# Mutating an antibody Fv against an ABM domain protein

The target is an ABM domain-containing protein from Actinomycetota, and the sequence may represent just one domain of it. The site covers a helix, the loop and strand that follow it, and a neighbouring loop and helix from further along the chain.

Target sequence: MHAVVARSTINDFERGRQYLREKGIPSISQAPGFVAAQWVRLDEKTGTSMLTFESEEAANAAAEMLRTNPPAGDAVTINSIEVGEVVERV

Starting Fv: VH: QVHLVQSGSELKKPGASVKVSCKASGYNYTLYNVKWVRQAPGQGLEWMGWINDFLNKTAYAQGFTGRFVFSLDTSVDTAFLEISSLKTEDTGIYYCATRVVDVDKLEEGGSPYIDVWGRGTLVTVSS VL: QSVLTQPPSASGTPGQSVNISCSGSSSDFGRYVVYWYQQLPGTAPKLLIYREKPADSGVPDRFSGSKSDTSASLAISGLRSEDEADYYCATLDLKTLLQLFGGGTKLTVL

The predicted pose of the binder on its target:
């Protein structure tokens, strides 16, 4: 099990949240091997997310798409995308 | 609620082509992934594969890598299955399926994910 | 190709419990995600079990799953006549991201 970890700048929280509900969640949750996701607001302008997948292959496919087609709109800017092994979860 | 509405039954001769449609109907939802399943008369289910517009990928199961083409038009939330050079053994019911998130149910402790299937499209190939 | 083997039929009486097995070859059964589908006569399949648990709140608690390294089982307790259906196990191949169905089990409730 592997996760895609992203760090982002939140330029417009309300439009970013609307994008997430209307396009972000529907698209990523329909990716093969998707398990779960959390989008976290660390402060007014800073966000992070963890997208968990059944395998490294599934996580890498999603990460590649996010790197080459970052979410549309100027509401959120993705600063980094990393893939790592999920060591423990509950 | 989201429903998958499939096109009607088809009667075709061997060598013809058919295009089955699968439209997501419901309030303000985008169809990003569609799985296709075949069921021959009196037989079990076969995964044909899937198309995913987010990943920009299409995957075909073994046995479906030639004459079968999936496409997806997210602007009208409609997926298509095209079968060329039809054979009599292509006779069967073709289902489309997807998994959607009900964002209005995200408040619950249960899964917000809903598995949605079309009713199936009967394709009959006979000479 | 992987093959998922299910018994072709199963039966029970109302109120009893039944288990439907699903096994794969050890060389191809490296998948960790197991699905169970119910297909009522003349209808589309319905996802019943995902990762050993009911897929959503509409699935009765009397349906449950279990899994080992090479096999899975669907358990139905408190059988009812409406449970008479075909049941399919399915797995996700974690490398190819393609799914595979078992051959199906016809459950008869006597």
């Amino acid at each position: 099990m592997h996760a895609v970890v992203a760090r982002s700048t939140i330029n417009d929280f309300e439009r970013g949240r609307q994008y997430l509900r209307e396009k972000g969640i529907p698209s990523i949750s329909q990716a093969p091997g998707f398990v779960a996701a959390q989008w976290v607001r660390l402060d007014e302008k800073t966000g992070t997310s963890m997208l968990t997948f059944e395998s490294e292959e599934a996580a890498n496919a999603a990460a590649e798409m996010l790197r080459t087609n970052p979410p549309a709109g100027d509401a959120v800017t993705i600063n980094s995308i990393e893939v790592g092994e999920v060591v423990e979860r509950v | 609620q989201v429903h998958l509405v499939q096109s009607g039954s088809e009667l075709k001769k061997p060598g013809a082509s058919v295009k089955v449609s699968c439209k997501a109907s419901g309030y303000n939802y985008t169809l990003y992934n569609v799985k296709w399943v075949r069921q021959a008369p009196g037989q079990g289910l076969e995964w044909m594969g899937w198309i995913n517009d987010f990943l920009n990928k299409t995957a075909y199961a073994q046995g479906f890598t030639g004459r079968f083409v999936f496409s997806l038009d997210t602007s009208v939330d409609t997926a298509f299955l095209e079968i060329s050079s039809l054979k009599t053994e292509d006779t069967g019911i073709y289902y489309c399926a997807t998994r959607v998130v009900d964002v209005d149910k995200l408040e619950e402790g249960g899964s917000p994910y809903i598995d949605v299937w079309g009713r199936g499209t009967l394709v009959t190939v006979s000479s | 190709q992987s093959v998922l083997t299910q018994p072709p039929s199963a039966s029970g009486t109302p109120g009893q419990s039944v288990n439907i097995s699903c096994s794969g070859s050890s060389s191809d059964f490296g998948r960790y995600v197991v699905y169970w589908y119910q297909q009522l006569p003349g209808t589309a399949p319905k996802l019943l079990i995902y990762r050993e648990k009911p897929a959503d709140s509409g699935v009765p608690d009397r349906f449950s799953g279990s899994k080992s390294d090479t096999s899975a089982s669907l358990a139905i307790s408190g059988l009812r006549s409406e449970d008479e259906a075909d049941y399919y196990c399915a797995t996700l191949d974690l490398k190819t991201l393609l799914q595979l169905f078992g051959g199906g089990t016809k459950l008869t409730v006597l």

Every structure and binding effect described here is computed, and nothing has been measured. Antibody residues carry H: or L: for the heavy or light chain, numbered sequentially along each, while target residues have no prefix.

At the outset, CDR-H1 lies along the helix at Pro26, Ser27 and Gln30, and CDR-H2 covers Pro32 and Met65. CDR-H3 reaches Arg21, Ile25 and Phe34, and the light chain meets Glu54 and Ser55.

## Trial 1: H:Thr30Ser

H:Thr30, in CDR-H1, only grazes Gln30. Taken alone, the H:Thr30Ser variant is predicted to bind more tightly than the starting design, and it becomes the best design so far.

The serine's backbone hydrogen-bonds to Gln30. Removing threonine's branching methyl may let the main chain settle closer to the helix.

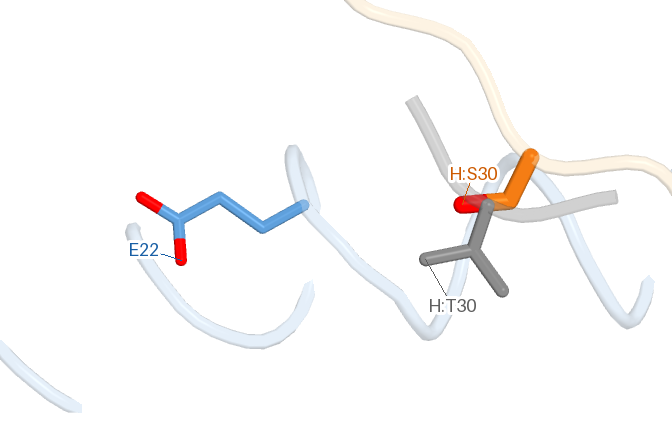
H:Thr30Ser is shown with Glu22, with the old side chain gray, the new one orange and the target's residues blue. In every panel, a dashed line is a polar contact in that particular model; the text follows the consensus of the predictions, so the two can differ.

## Trial 2: H:Leu31Ile

Next door, H:Leu31 also makes only glancing contact with Gln30. With H:Leu31Ile, the Fv is expected to bind less avidly, so leucine stays.

Isoleucine is just as marginal a contact. H:Val103 gains packing on Pro26 and H:Glu107 a salt bridge with Arg21, so the contacts do not explain the loss.

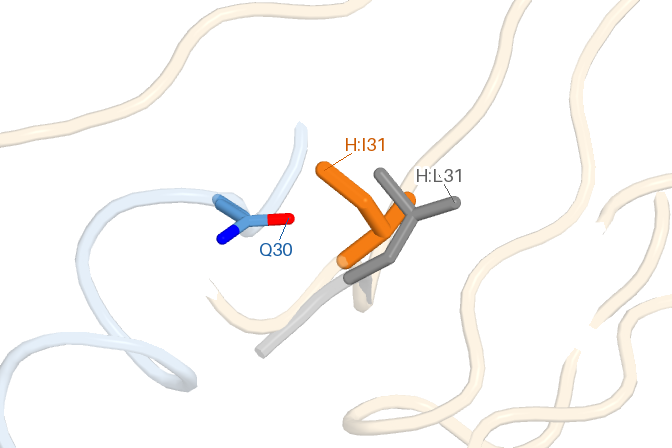
H:Leu31Ile is shown with Gln30.

## Trial 3: H:Asn52Tyr and H:Val100Leu

H:Asn52, in CDR-H2, hydrogen-bonds to the Gln30 backbone and rests on Pro32, while H:Val100, in CDR-H3, brushes Gln30. The computed verdict on H:Asn52Tyr with H:Val100Leu is a gain, and both are carried forward.

The tyrosine hydrogen-bonds to the Ser27 backbone and lies against Gln30, Ala31, Pro32 and Met65, while the leucine still only brushes Gln30. H:Asn33 gains a hydrogen bond to the Gln30 backbone, and H:Phe54 leaves Ile28, Ala31 and Ala62. A ring plausibly suits this largely nonpolar patch, but neither mutation can be credited separately.

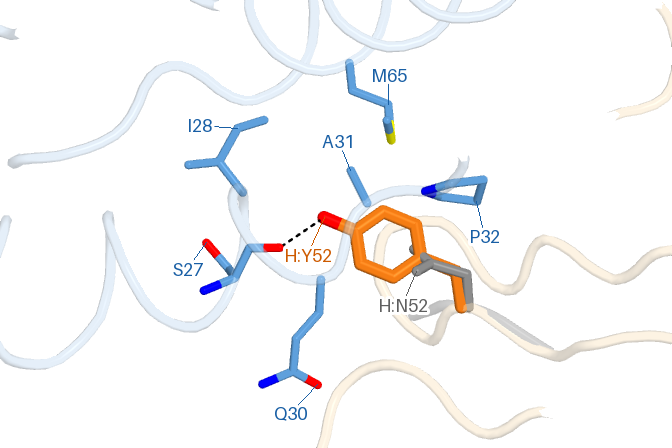
H:Asn52Tyr is shown with Ser27, Ile28, Gln30, Ala31, Pro32 and Met65.

## Trial 4: H:Tyr52Leu

H:Tyr52 now spans the end of the helix, Pro32 and Met65. The H:Tyr52Leu variant is predicted to bind far less tightly than the best design so far and is set aside.

No reliable pose emerges. Branched leucine probably cannot reproduce the ring's flat surface, and it lacks the hydrogen bonding of the original asparagine.

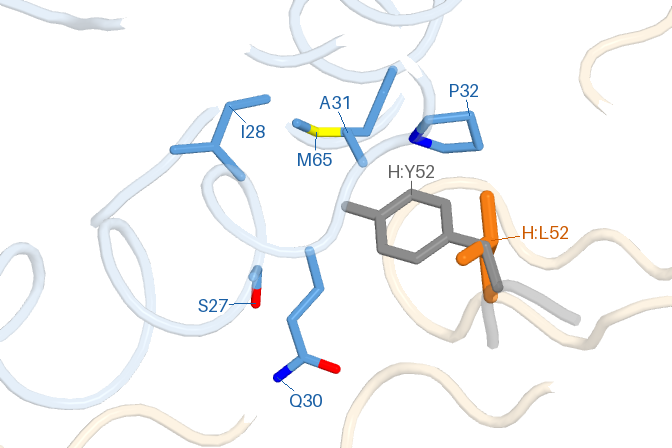
H:Tyr52Leu is shown with Ser27, Ile28, Gln30, Ala31, Pro32 and Met65.

## Trial 5: H:Tyr52Met

The same tyrosine, bonded to Ser27 and lying on Pro32, gives way to a long, flexible side chain. With H:Tyr52Met, modelled binding is much weaker, so tyrosine stays.

Again the Fv cannot be placed with confidence, which suggests that length and hydrophobicity are not enough here.

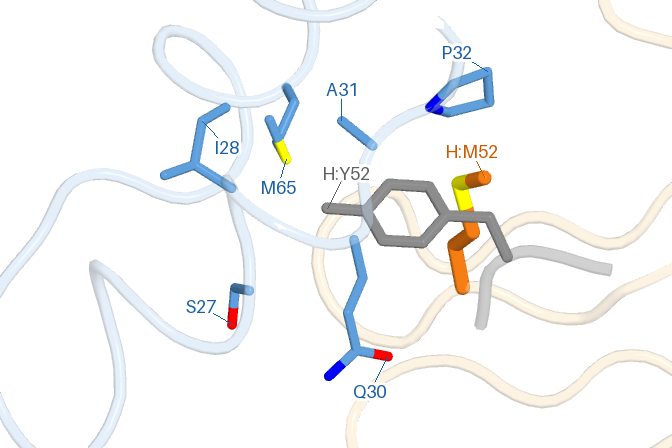
H:Tyr52Met is shown with Ser27, Ile28, Gln30, Ala31, Pro32 and Met65.

## Trial 6: H:Leu31Gln

This mutation makes H:Leu31, at the fringe of Gln30, polar. For H:Leu31Gln the predicted verdict is a large loss, and it is dropped.

There is no trustworthy pose to inspect. With so little direct contact, this position may matter mostly for shaping CDR-H1.

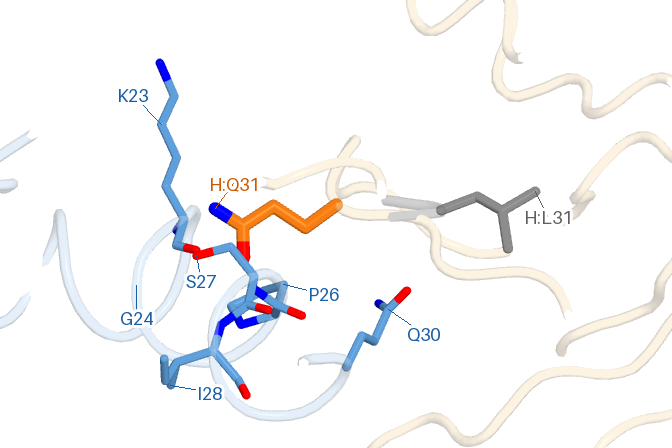
H:Leu31Gln, laid onto the earlier design's pose, is shown with Lys23, Gly24, Pro26, Ser27, Ile28 and Gln30.

## Trial 7: H:Tyr113Ile

H:Tyr113, in CDR-H3, sits against Phe34 and hydrogen-bonds to the Val35 backbone. On its own, H:Tyr113Ile is expected to bind far less tightly than the best design so far, so it is not kept.

Isoleucine still touches Phe34 but cannot bond to Val35. New contacts from H:Arg99 to the Phe34 backbone, H:Leu106 to Ile25 and L:Arg51 to Met1 do not compensate. The ring, its hydroxyl or both probably matter where this strand begins.

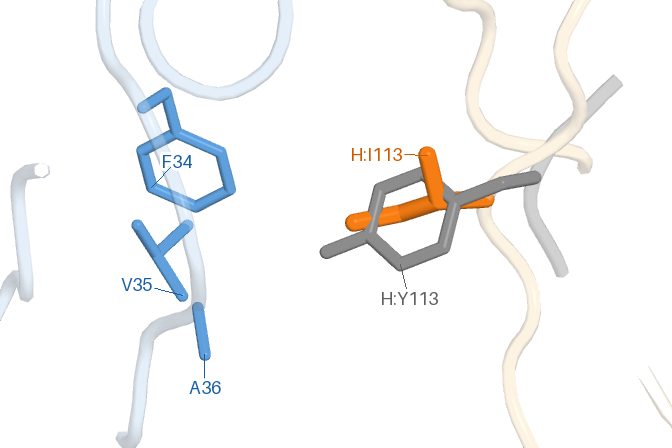
H:Tyr113Ile is shown with Phe34, Val35 and Ala36.

## Trial 8: H:Tyr32Leu

H:Tyr32, in CDR-H1, lies across Pro26, Ser27 and Gln30, with its backbone bonded to Gln30. With H:Tyr32Leu, the Fv is predicted to bind much less avidly, and tyrosine is retained.

Leucine keeps the Ser27 and Gln30 contacts but loses Pro26, although H:Tyr29 picks up Glu22 and Pro26, and H:Leu106 picks up Ile25. Aromatic rings pack well on proline, and losing that pairing may be the cost.

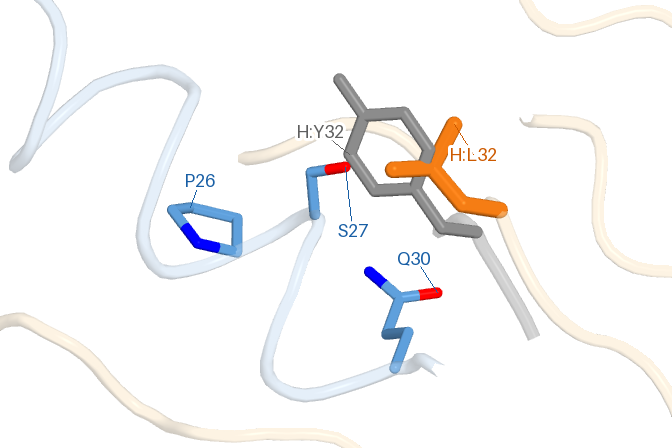
H:Tyr32Leu is shown with Pro26, Ser27 and Gln30.

## Trial 9: H:Tyr52Thr

Here a small polar residue replaces H:Tyr52, which reaches from Ser27 to Pro32 and Met65. The computed verdict on H:Tyr52Thr is a large loss, leaving the best design so far unchanged.

The pose is again uncertain. Threonine has a hydroxyl, but is probably too short to cover the patch or to bond as asparagine does.

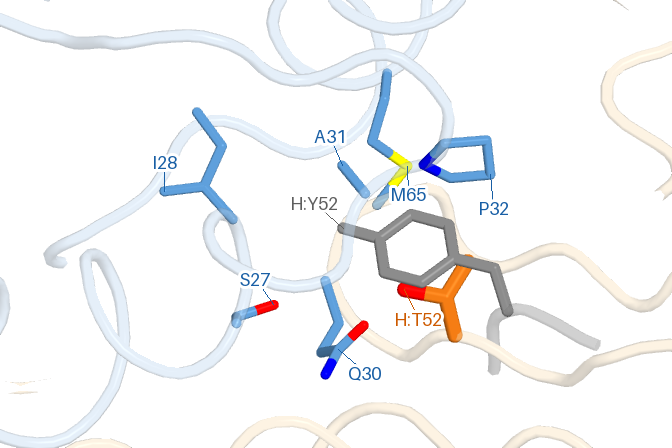
H:Tyr52Thr is shown with Ser27, Ile28, Gln30, Ala31, Pro32 and Met65.

## Trial 10: H:Leu31Phe and H:Arg99Thr

H:Leu31 in CDR-H1 and H:Arg99 in CDR-H3 each just skim Gln30. Together, H:Leu31Phe and H:Arg99Thr are predicted to bind far less tightly than the best design so far, and neither is kept.

No dependable pose results. Either the added bulk or the lost charge might disturb the loops, and this trial cannot separate them.

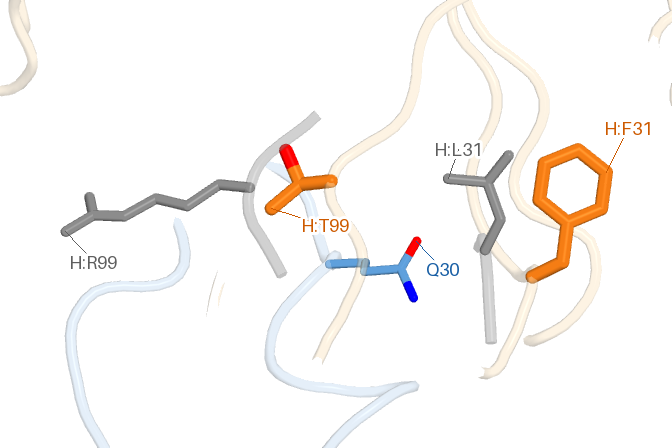
H:Arg99Thr and H:Leu31Phe are shown with Gln30.

## Trial 11: H:Asn33Tyr

H:Asn33, in CDR-H1, packs against Gln30 and hydrogen-bonds to it through both main chain and side chain. With H:Asn33Tyr, the Fv is expected to bind less avidly, so asparagine stays.

Tyrosine adds contact with Pro32 but loses the side-chain bond to the Gln30 backbone, and L:Leu94 stops packing on Ser55. The ring may fit this spot less well than a compact amide.

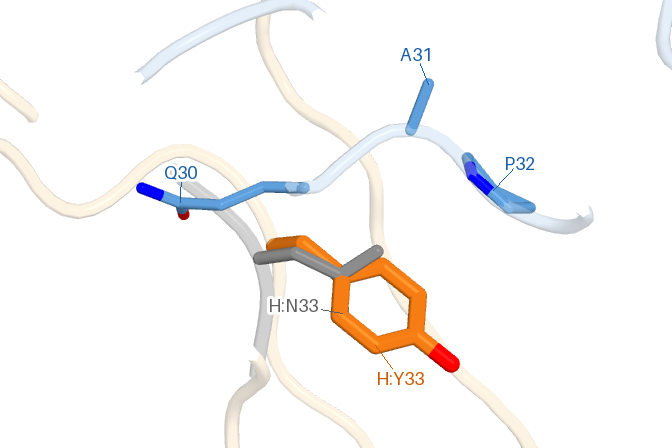
H:Asn33Tyr is shown with Gln30, Ala31 and Pro32.

## Trial 12: H:Leu106Ile

H:Leu106, in CDR-H3, lightly touches Arg21 and Ile25. The modelled verdict on H:Leu106Ile is a loss, and it is discarded.

Isoleucine packs against Ile25, but H:Val101 loses that contact and H:Val103 loses its backbone bond to Arg21. Branching near the main chain may shift the loop at its neighbours' expense.

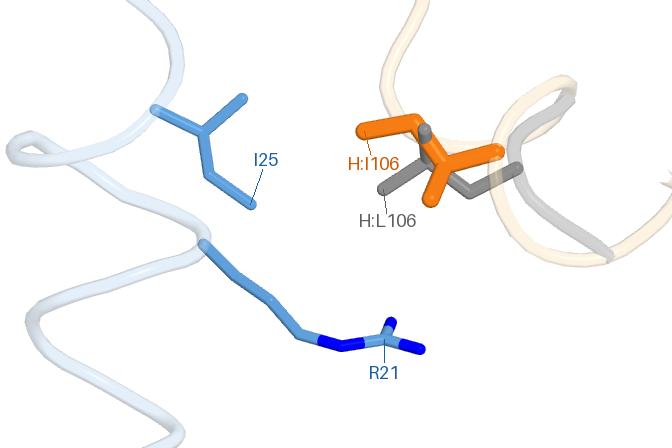
H:Leu106Ile is shown with Arg21 and Ile25.

## Trial 13: L:Val33Met

L:Val33, in CDR-L1, now barely reaches Glu54. Taken alone, L:Val33Met is predicted to bind far less tightly than the best design so far, so valine remains.

Methionine packs on Glu54, which gains a hydrogen bond from L:Tyr35 but loses one from L:Tyr50, along with its salt bridge to L:Arg51. H:Tyr113 also shifts from Phe34 to Ser29, and H:Val101 gains Pro26. The longer side chain probably crowds the carboxylate's polar partners.

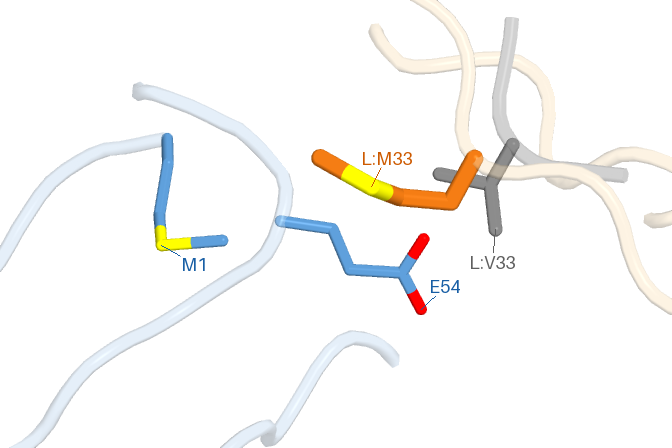
L:Val33Met is shown with Met1 and Glu54.

## Trial 14: H:Leu31Ile

The mutation from trial 2 returns, now alongside H:Tyr52 and H:Leu100, with H:Leu31 still grazing Gln30. With H:Leu31Ile, the Fv is predicted to bind more avidly, and this becomes the best design so far.

Isoleucine itself hardly touches Gln30, but H:Tyr29 gains packing on Glu22 and Pro26, and H:Val103 on Pro26. Similar contacts appear in losing variants, so they are not a sufficient explanation. The reversal suggests an indirect effect that depends on the surrounding loops.

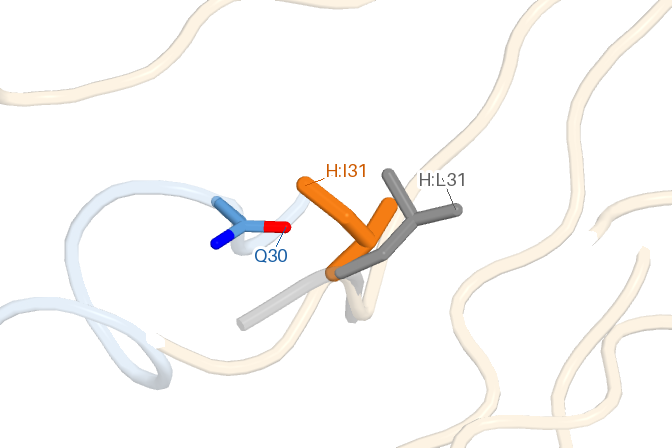
H:Leu31Ile is shown with Gln30.

## Trial 15: H:Tyr52Phe

H:Tyr52 now packs on Gln30, Ala31 and Pro32 and still hydrogen-bonds to the Ser27 backbone. The computed verdict on H:Tyr52Phe is roughly neutral, and tyrosine stays.

Phenylalanine loses the hydrogen bond, keeps the packing and adds Met65. Salt bridges also appear from H:Lys57 to Glu64 and from H:Glu107 to Arg17. Set beside leucine, methionine and threonine, this suggests that the ring matters more than the hydroxyl.

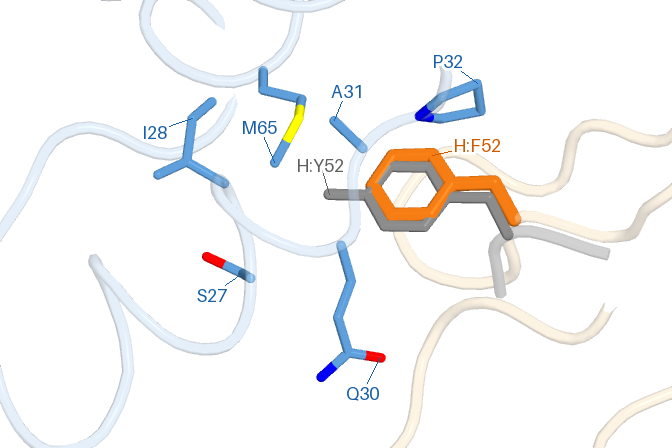
H:Tyr52Phe is shown with Ser27, Ile28, Gln30, Ala31, Pro32 and Met65.

## Trial 16: H:Ile31Val

H:Ile31 sits at the edge of Gln30. The H:Ile31Val variant is expected to bind about as tightly as the best design so far, which keeps its isoleucine.

Valine is equally peripheral. In this background, the branching the two share near the main chain may count for more than isoleucine's extra carbon.

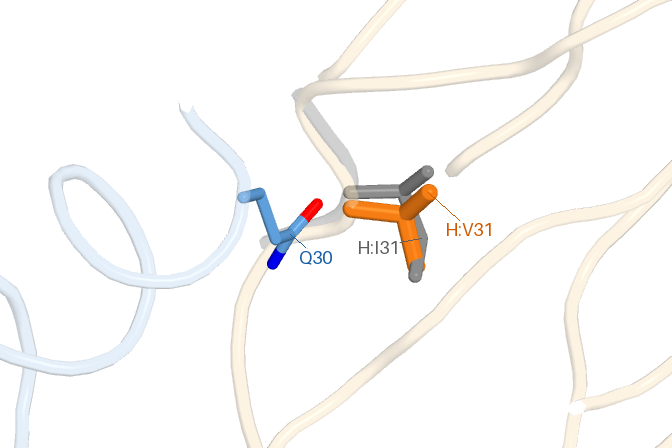
H:Ile31Val is shown with Gln30.

## Trial 17: H:Asn33Ser

H:Asn33 still packs on Gln30 and hydrogen-bonds through main chain and side chain. With H:Asn33Ser, the Fv is predicted to bind much less avidly, so asparagine is retained.

Serine keeps these interactions, so its own contacts do not explain the drop. H:Tyr29 leaves Glu22 and Pro26, and H:Leu100 leaves Gln30, while H:Arg99, H:Val101 and H:Leu106 gain contacts along the helix. Since tyrosine also loses here, asparagine's particular size and shape may keep the loops in register.

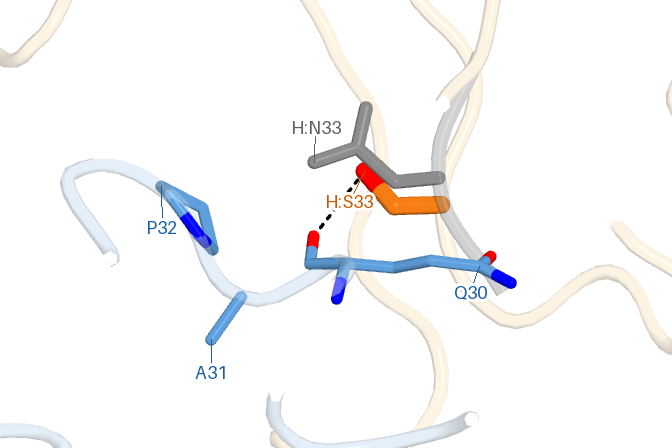
H:Asn33Ser is shown with Gln30, Ala31 and Pro32.

## The final design

The best design overall comes from trial 14 and carries H:Thr30Ser, H:Leu31Ile, H:Asn52Tyr and H:Val100Leu. It is predicted to bind far better than the start, with a confidently modelled interface.

Final Fv: VH: QVHLVQSGSELKKPGASVKVSCKASGYNYSIYNVKWVRQAPGQGLEWMGWIYDFLNKTAYAQGFTGRFVFSLDTSVDTAFLEISSLKTEDTGIYYCATRLVDVDKLEEGGSPYIDVWGRGTLVTVSS VL: QSVLTQPPSASGTPGQSVNISCSGSSSDFGRYVVYWYQQLPGTAPKLLIYREKPADSGVPDRFSGSKSDTSASLAISGLRSEDEADYYCATLDLKTLLQLFGGGTKLTVL

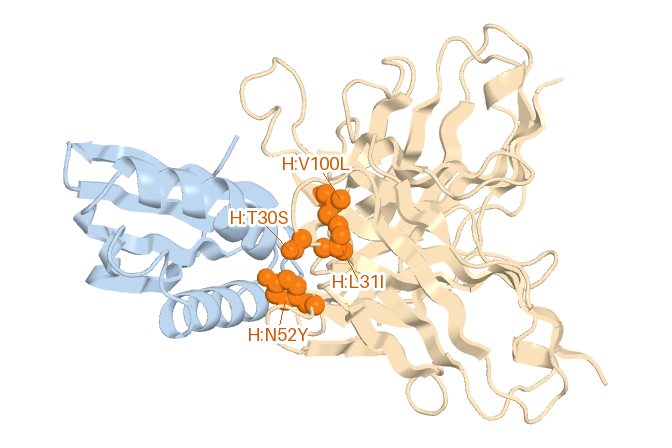
The whole final complex is shown with the target pale blue, the binder pale orange and the side chains that differ from the start as orange spheres.

## What this target wants from a binder

The predictions centre on Gln30, which hydrogen-bonds to the backbones of H:Ser30, H:Tyr32 and H:Asn33. They favor serine over threonine at H:30, and asparagine over serine or tyrosine at H:33. At H:31 they favor isoleucine or valine, though isoleucine helps only once H:Tyr52 and H:Leu100 are present.

Around that centre they favor aromatic rings: tyrosine at H:32 over Pro26, tyrosine or phenylalanine at H:52 over Ala31 and Pro32, and tyrosine at H:113 against Phe34 and Val35. At the edges, the modelled interface pairs Arg21 with H:Asp104 and the H:Val103 backbone, and Glu54 with L:Arg51 and L:Tyr50, though these antibody residues are never varied.

The predictions argue against swapping those rings for aliphatic or small side chains, placing glutamine at H:31, or lengthening L:33 to methionine beside Glu54. They also disfavor gaining a local contact at the cost of neighbouring hydrogen bonds, as isoleucine does at H:106.